Substitutions in a nanobody against a bacterial nucleotidyltransferase domain

The target was a bacterial polymerase beta nucleotidyltransferase domain-containing protein: MTLLQRLDRERVERREALRLEVRQQLRDVLRRLNPASEVVIFGSVAEPFHFTETSDIDLALAAEPAGLSIYQLTGLLAEEMGRPVDVILLSECRFRDRILEEGELWTLPR

The starting nanobody had this sequence: QVQLQESGGGLVQPGGSLRLSCAASGTTFRLYLAGWYRQAPGKERELVASILNPRSINYAESVEGRFTISRDNVKNTLYLQMNSLKPEDTAMYYCRDGVFNSWGQGTQVTVSS

Predicted complex (target, then binder):
């Protein structure tokens, strides 16, 4: 294995470790905020080896969050996560088939 | 909007099995985020199982290992296979579509000796 191949493998592994860390942090934040009983994550955060240092976090909800506006939730999440977060409603999303196929369902405790 | 109709409930002895079905109809025919909920008398409605895709399925702790949720996208039908039924599983069972927050009318499951 060449030096370039080793460095490339280490970069890929570091990025995957970042994705897993971001996912754990996101889960902890969502449990505290408890905006809904179910949340769908999608995009690179949900796809092994596709998340990078510049990636956004993509979420979908079935309904407006309890006790918060979408604006408030998006802002709180971005602040807590230290990166941009997009929150969408499934009922308003033109790409629902993509979310269905690629998305990951999280259930949050009450 | 989606119209949902549950079927397959009934009276069964402890340890028995039932298979619930939820047929989706209307102008929009595909279930996306879908699930089964149940409500016993005097209790709040609770999640039993939900499915987004075959790799993203959640179960309530009380039913894990005994119940299996599945979806047939061709028939646009959601299923709940219930095995090893217990008296505490007695409830009205509801199908839900999470995209449009639509509910069926329910099907009764009664588990008694």
């Amino acid at each position: 294995m060449t030096l370039l191949q080793r460095l490339d493998r280490e970069r890929v592994e570091r990025r995957e470790a970042l994705r897993l860390e971001v996912r754990q942090q996101l889960r902890d934040v969502l449990r505290r905020l408890n905006p809904a009983s179910e949340v769908v994550i999608f995009g690179s955060v949900a796809e092994p080896f596709h998340f990078t240092e510049t990636s956004d976090i993509d979420l979908a909800l079935a309904a407006e969050p309890a006790g918060l506006s979408i604006y408030q939730l998006t802002g709180l999440l971005a602040e807590e996560m230290g990166r941009p977060v997009d929150v969408i409603l499934l009922s308003e999303c033109r790409f629902r088939d993509r979310i269905l196929e690629e998305g990951e369902l999280w259930t949050l405790p009450r | 909007q989606v119209q949902l109709q549950e079927s397959g409930g009934g009276l069964v002895q402890p340890g028995g099995s039932l298979r619930l079905s939820c047929a989706a109809s209307g102008t929009t025919f595909r279930l996306y985020l879908a699930g089964w909920y149940r409500q016993a008398p005097g209790k709040e409605r609770e999640l039993v199982a939900s499915i987004l895709n075959p790799r993203s399925i959640n179960y309530a702790e009380s039913v894990e290992g005994r119940f299996t949720i599945s979806r047939d996208n061709v028939k646009n039908t959601l299923y709940l296979q219930m095995n090893s039924l217990k008296p505490e599983d007695t409830a009205m069972y509801y199908c839900r579509d999470g995209v449009f927050n639509s509910w069926g009318q329910g099907t009764q499951v009664t588990v008694s000796s």

Residues are numbered sequentially along each chain, not by an antibody scheme. The site combined target strands bearing Glu38, Val40 and Glu104 to Thr107 with helical residues between Leu90 and Glu102, and the loop residues Ala62 and Gly103. All structures and binding effects here were computed, not measured, and may be mistaken. Each design was built on the best so far, the incumbent, and compared with it.

The first design combined L52H and R96M. The binder's Leu52, in CDR2, had rested against target Val40, Leu100, Gly103, Glu104 and Leu105, and its CDR3 Arg96 had formed a salt bridge with target Glu38. The pair was computed to be strongly unfavorable, and no reliable pose emerged. A polar ring may fit that largely hydrophobic patch poorly, and methionine cannot pair with an acid.

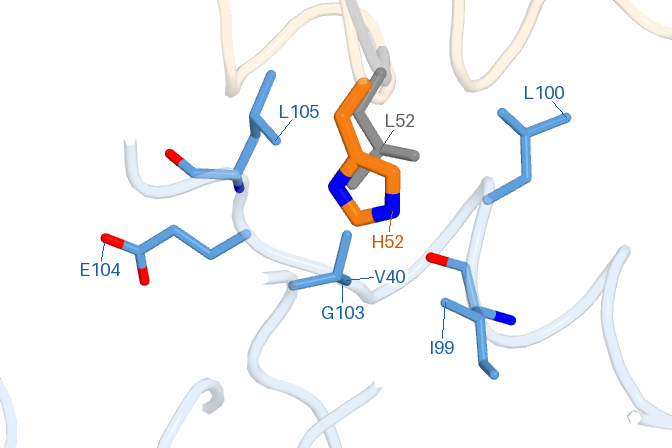
L52H overlaid on the earlier pose near target Val40, Leu100 and Leu105, with the old side chain gray, the new one orange and target residues blue. Here and below, any dashes link polar atoms that lie close in one sampled model; the text counts only contacts that most of the models share.

N58E and V99D introduced acids. Asn58 in CDR2 had hydrogen-bonded to target Thr107, while Val99 in CDR3 had leaned on target Leu90 and Arg96. This design was far inferior by the score and could not be placed with confidence. Burying a carboxylate against leucine is a plausible cost.

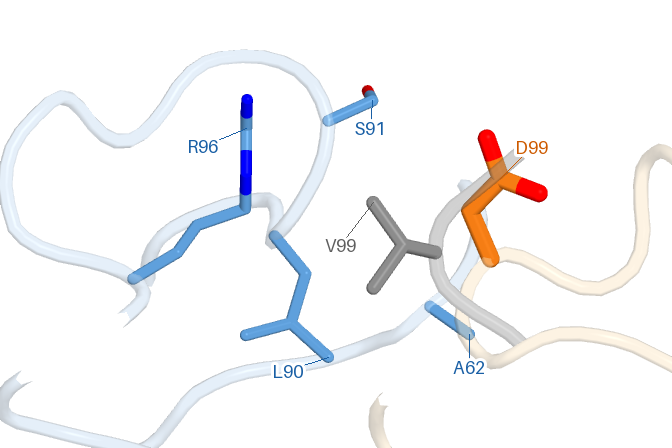
V99D overlaid on the earlier pose near target Leu90, Ser91 and Arg96.

Next came S50H and V99A, replacing a CDR2 hydrogen bond to target Glu38 and the same valine. The result was computed to be highly unfavorable, with the pose left uncertain. Histidine may have crowded the serine's space, or alanine may have covered too little of target Leu90.

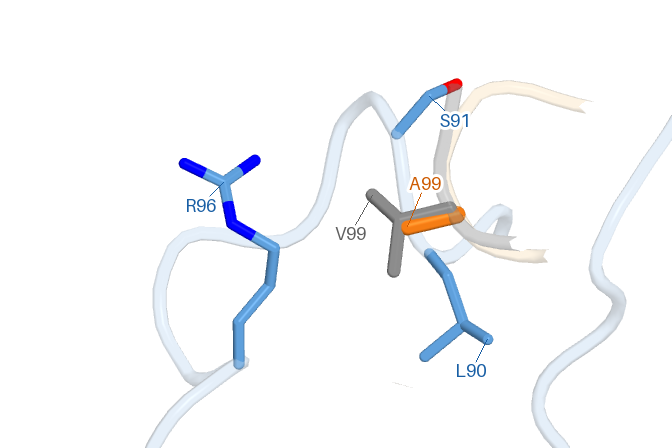
V99A beside target Leu90, Ser91 and Arg96.

L52G removed the side chain on the target's Val40 patch, and V99I enlarged the one against target Leu90. Together they were much inferior by the score. No dependable pose was found, perhaps because glycine left the patch uncovered.

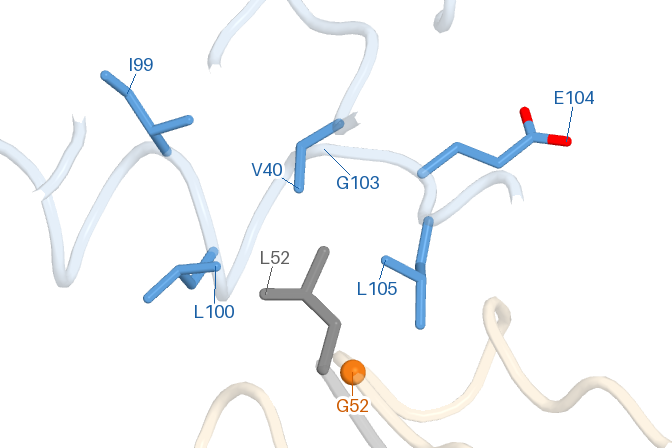
L52G beside target Val40, Leu100 and Leu105.

Y32F took the hydroxyl from a CDR1 ring lying on target Asp97 and Leu100, and L52S shortened the leucine on the neighboring patch. By the score, the design was far inferior, and its placement was unresolved. Exchanging leucine for a small polar residue seemed the likelier cause.

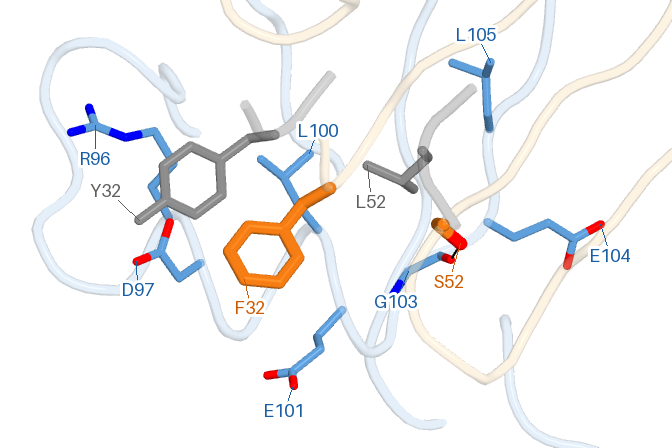
L52S and Y32F near target Asp97, Leu100 and Leu105.

L33M and S56R both concerned target Leu105, which CDR1 Leu33 had packed against and whose backbone CDR2 Ser56 had hydrogen-bonded. The combination was computed to be very unfavorable and yielded no trustworthy pose. Longer, more flexible side chains may have fitted badly along this strand.

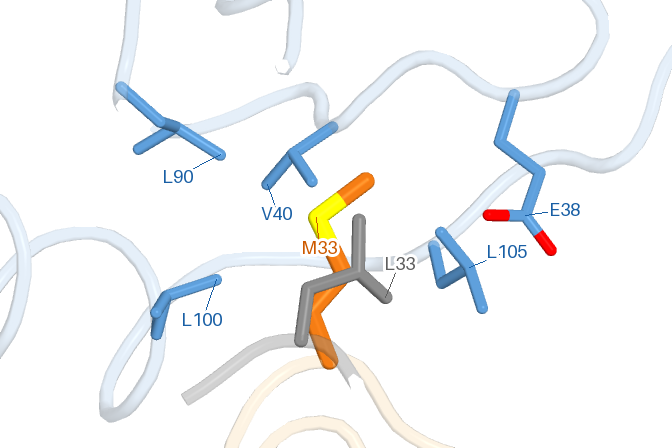
L33M near target Val40, Leu100 and Leu105.

S50A and N53D altered polar CDR2 contacts: Ser50 with target Glu38, and Asn53 with the backbone of target Leu100 and Gly103. The design proved far inferior by the score, again without a settled pose. Neither alanine nor charged aspartate has a side-chain hydrogen-bond donor, which probably mattered on this acidic surface.

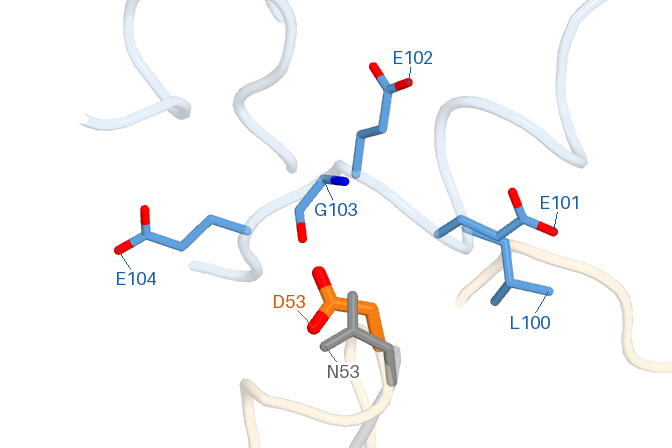
N53D overlaid on the earlier pose near target Leu100, Glu101 and Gly103.

Y32G removed the ring on target Asp97 and Leu100, while G98I added a CDR3 side chain where glycine had only grazed target Ala62. The pair was computed to be favorable and became the incumbent. Gly32 just brushed target Leu100, and Ile98 lightly met target Glu38 and Ala62. The binder's Arg96 lost its salt bridge, and its Val99 lost contact with target Arg96. These contacts did not explain the gain, and neither substitution was tested alone.

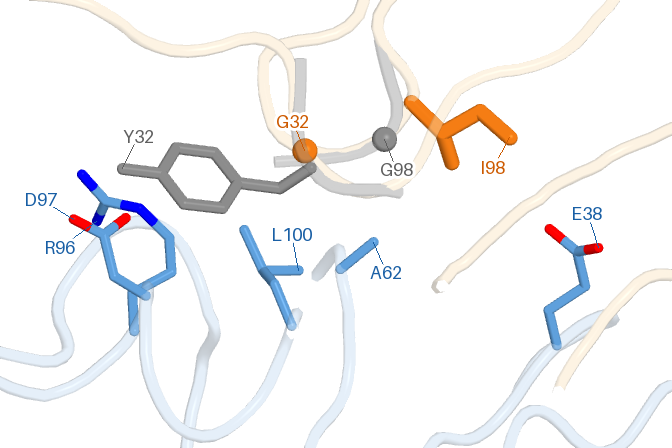
Y32G and G98I near target Glu38, Ala62, Asp97 and Leu100.

On that background, L52V trimmed the leucine on the target's Val40 patch, and I98Y put a ring in place of the light contact with target Glu38 and Ala62. The outcome was computed to be strongly unfavorable. With no credible pose, either valine's short reach or tyrosine's bulk could have been responsible.

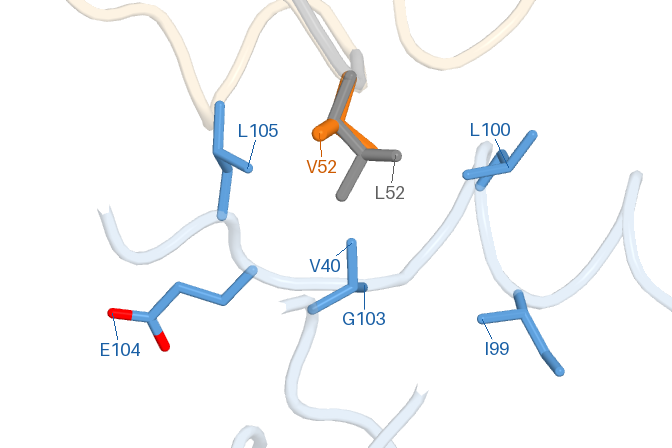
L52V beside target Val40, Leu100 and Leu105.

L52Q and S56E changed the same leucine and the serine bonded to the backbone of target Leu105. This design was much inferior by the score. Gln52 hydrogen-bonded to the backbone of target Leu100, Gly103 and Leu105 but kept only the packing on Leu100, and Glu56 scarcely reached target Gly103. The binder's Tyr37 and Arg96 engaged target Glu38, while its Ser50 let go and its Asn53 lost bonds to target Leu100 and Glu101. New polar contacts apparently could not repay the lost packing and displaced bonds.

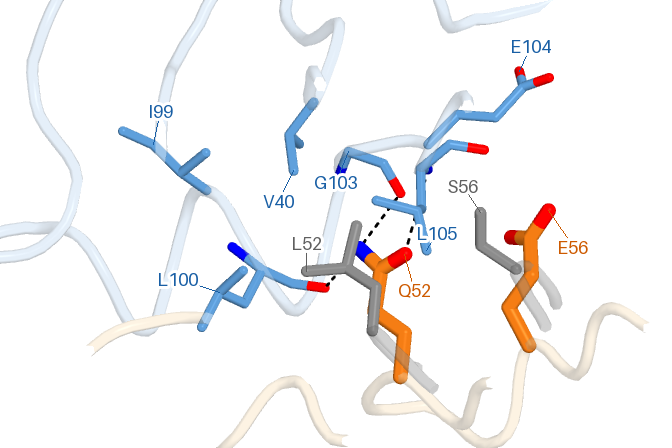
L52Q and S56E near target Val40, Leu100, Gly103 and Leu105.

S50N and N53L followed. Ser50 had bonded to target Glu38, and Asn53 to the backbone of target Leu100, Glu101 and Gly103. The substitutions were computed to be heavily unfavorable. Asn50 turned to target Leu105 and Thr107, Leu53 only skimmed target Leu100, and the binder's Leu52 slipped off target Gly103 and Glu104. Despite gains elsewhere, including a salt bridge from binder Glu44 to target Arg110, losing the amide at position 53 probably loosened CDR2.

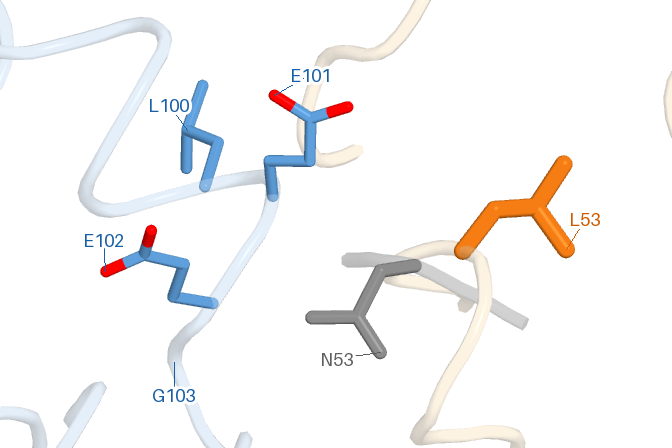
N53L near target Leu100, Glu101, Glu102 and Gly103.

T28N changed a residue with no persistent target contact, and V99I extended the valine, which now lay on target Leu90 and Ser91. Superior by the score, this design became the incumbent. Asn28 also had no lasting contact, but the binder's Ile99 and Phe100 both gained packing on target Arg96. Its Asn53 lost packing on target Glu101, and its Asn58 the bond to target Thr107. Fuller CDR3 packing was the likely benefit, though T28N could have contributed. The earlier setback with V99I now looked more attributable to L52G.

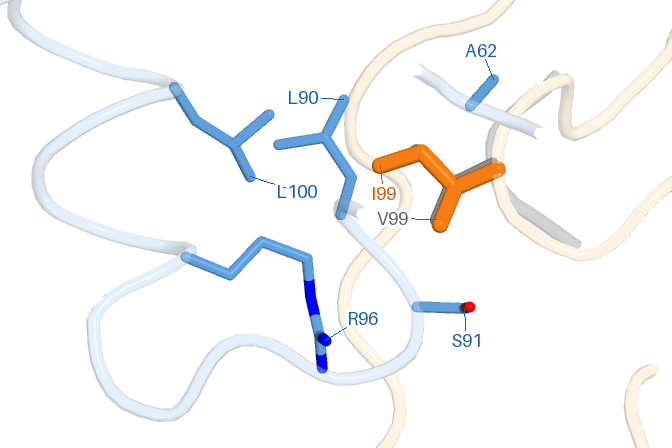
V99I beside target Leu90, Ser91 and Arg96.

I98L and F100Y were conservative CDR3 substitutions. Ile98 had lightly touched target Glu38 and Ala62, and Phe100 had packed against target Ser91 and Arg96. They were computed to be unfavorable. Leu98 kept the faint contacts, whereas Tyr100 traded its packing for a hydrogen bond to target Arg96. Binder Asn58 regained its bond to target Thr107, but the ring's packing may have been worth more.

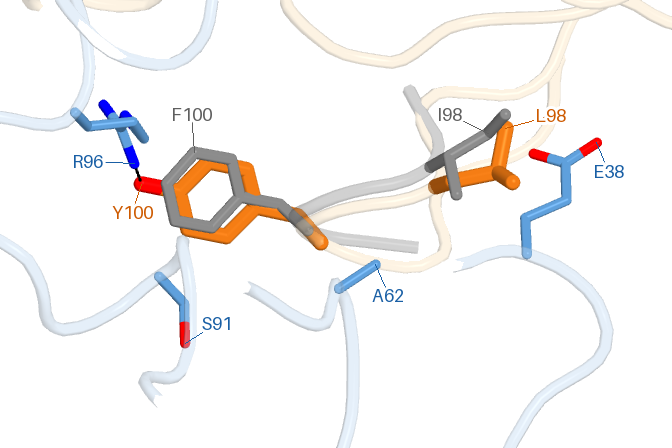
F100Y and I98L near target Glu38, Ala62, Ser91 and Arg96.

S50N was then paired with S56G, replacing the serines that held target Glu38 and Leu105. The design was about level by the score, so the incumbent stayed. Asn50 bonded to target Glu38 and Thr107, and Gly56 hardly met target Leu105. Binder Arg55 gained a bond to the backbone of target Glu102, while CDR3 gained packing on target Glu38 and lost it on target Arg96. Gains and losses seemed to cancel, which also pointed to N53L as the problem in the earlier S50N design.

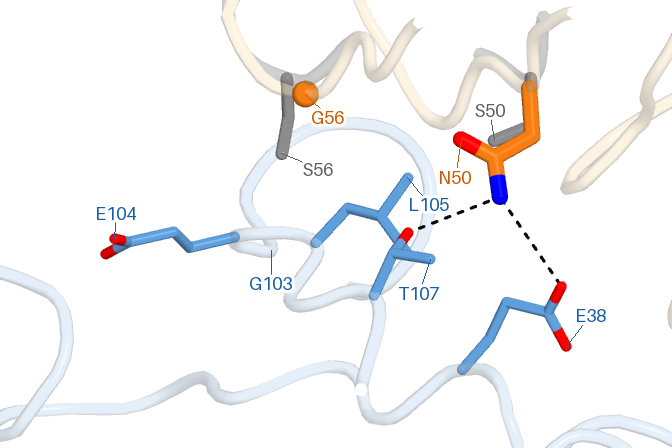
S50N and S56G near target Glu38, Leu105 and Thr107.

L52I moved the branch point of the leucine on the target's Val40 patch, and I98R placed a positive charge where isoleucine had brushed target Glu38 and Ala62. By the score, the result was far inferior. Ile52 retained the leucine's partners, and Arg98 formed a salt bridge with target Glu38 and a hydrogen bond to target Ser37. However, binder Phe100 came off target Ser91 and Arg96. Arginine may have pulled CDR3 out of position, although a poorer fit of isoleucine could not be excluded.

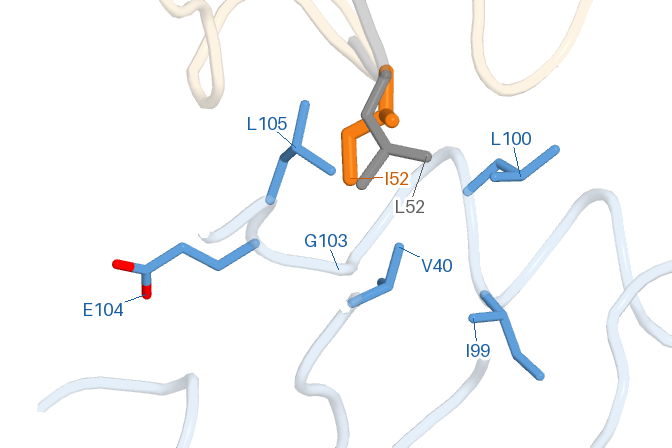
L52I beside target Val40, Leu100 and Leu105.

L52R and N58G replaced that leucine and the asparagine resting on target Thr107. The pair was computed to be severely unfavorable, and no convincing pose formed. A long, charged side chain was probably ill suited to the hydrophobic patch, and glycine offered the threonine little to pack against.

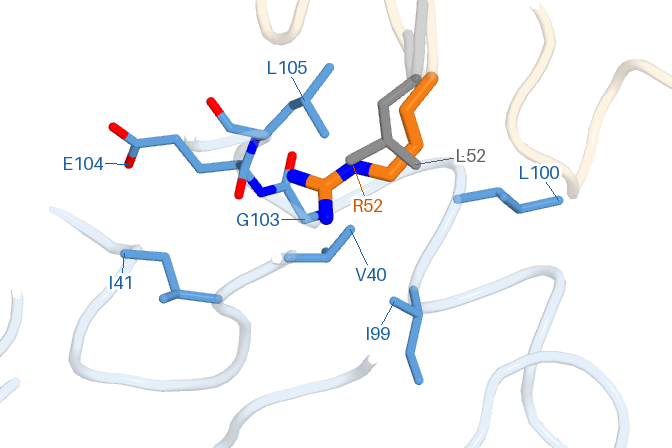
L52R overlaid on the earlier pose near target Val40, Ile41, Leu100 and Leu105.

I99L and F100V reshaped the CDR3 residues that together covered target Leu90, Ser91 and Arg96. This design was greatly inferior by the score. Leu99 packed on target Ala62 and Leu90 instead, and Val100 made no stable contact. Binder Ser50 and Asn58 also lost target Glu38 and Thr107, respectively. Uncovering target Ser91 and Arg96 was a likely cost.

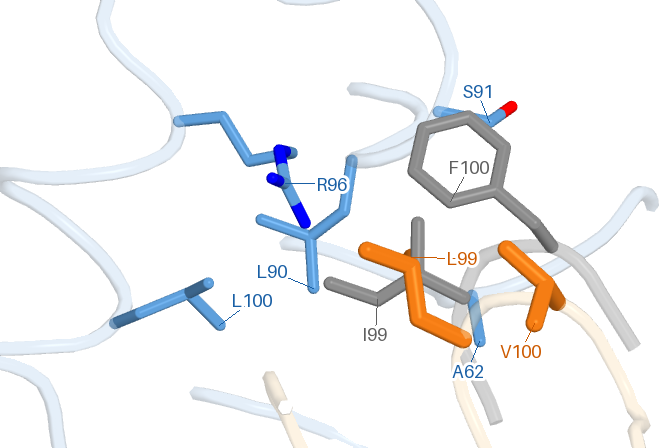
I99L and F100V near target Ala62, Leu90, Ser91 and Arg96.

The best design overall carried T28N, Y32G, G98I and V99I. It was far superior to the start by the score, and its predicted interface was moderately confident.

Its sequence was: QVQLQESGGGLVQPGGSLRLSCAASGTNFRLGLAGWYRQAPGKERELVASILNPRSINYAESVEGRFTISRDNVKNTLYLQMNSLKPEDTAMYYCRDIIFNSWGQGTQVTVSS

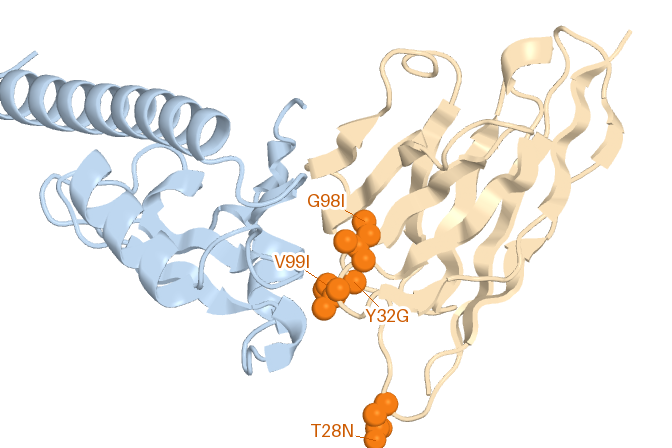
The final complex, with the target pale blue, the binder pale orange and the side chains that differ from the start as orange spheres.

Since substitutions came in pairs, preferences at single positions remain inferences. The predictions favored leucine at binder position 52, spanning target Val40, Leu100 and Gly103 to Leu105. Every design that replaced it fared far worse, whether the replacement was smaller, polar, charged or isomeric. Around it, they favored a neutral amide at 53 for the target backbone, and a modest hydrogen-bond donor, serine or asparagine, at 50 for target Glu38. Binder Leu33 and Ser56 on target Leu105, Asn58 on target Thr107, and the untested salt bridge from binder Arg30 to target Asp97 completed that part of the interface.

In CDR3, the predictions favored isoleucine at 99 and phenylalanine at 100, covering target Leu90, Ser91 and Arg96, with isoleucine at 98 accompanied by glycine at CDR1 position 32. They argued against acids at binder positions 53, 56, 58 and 99, against shrinking the CDR3 side chains on the target's helical surface, and against trading close packing for extra hydrogen bonds or salt bridges.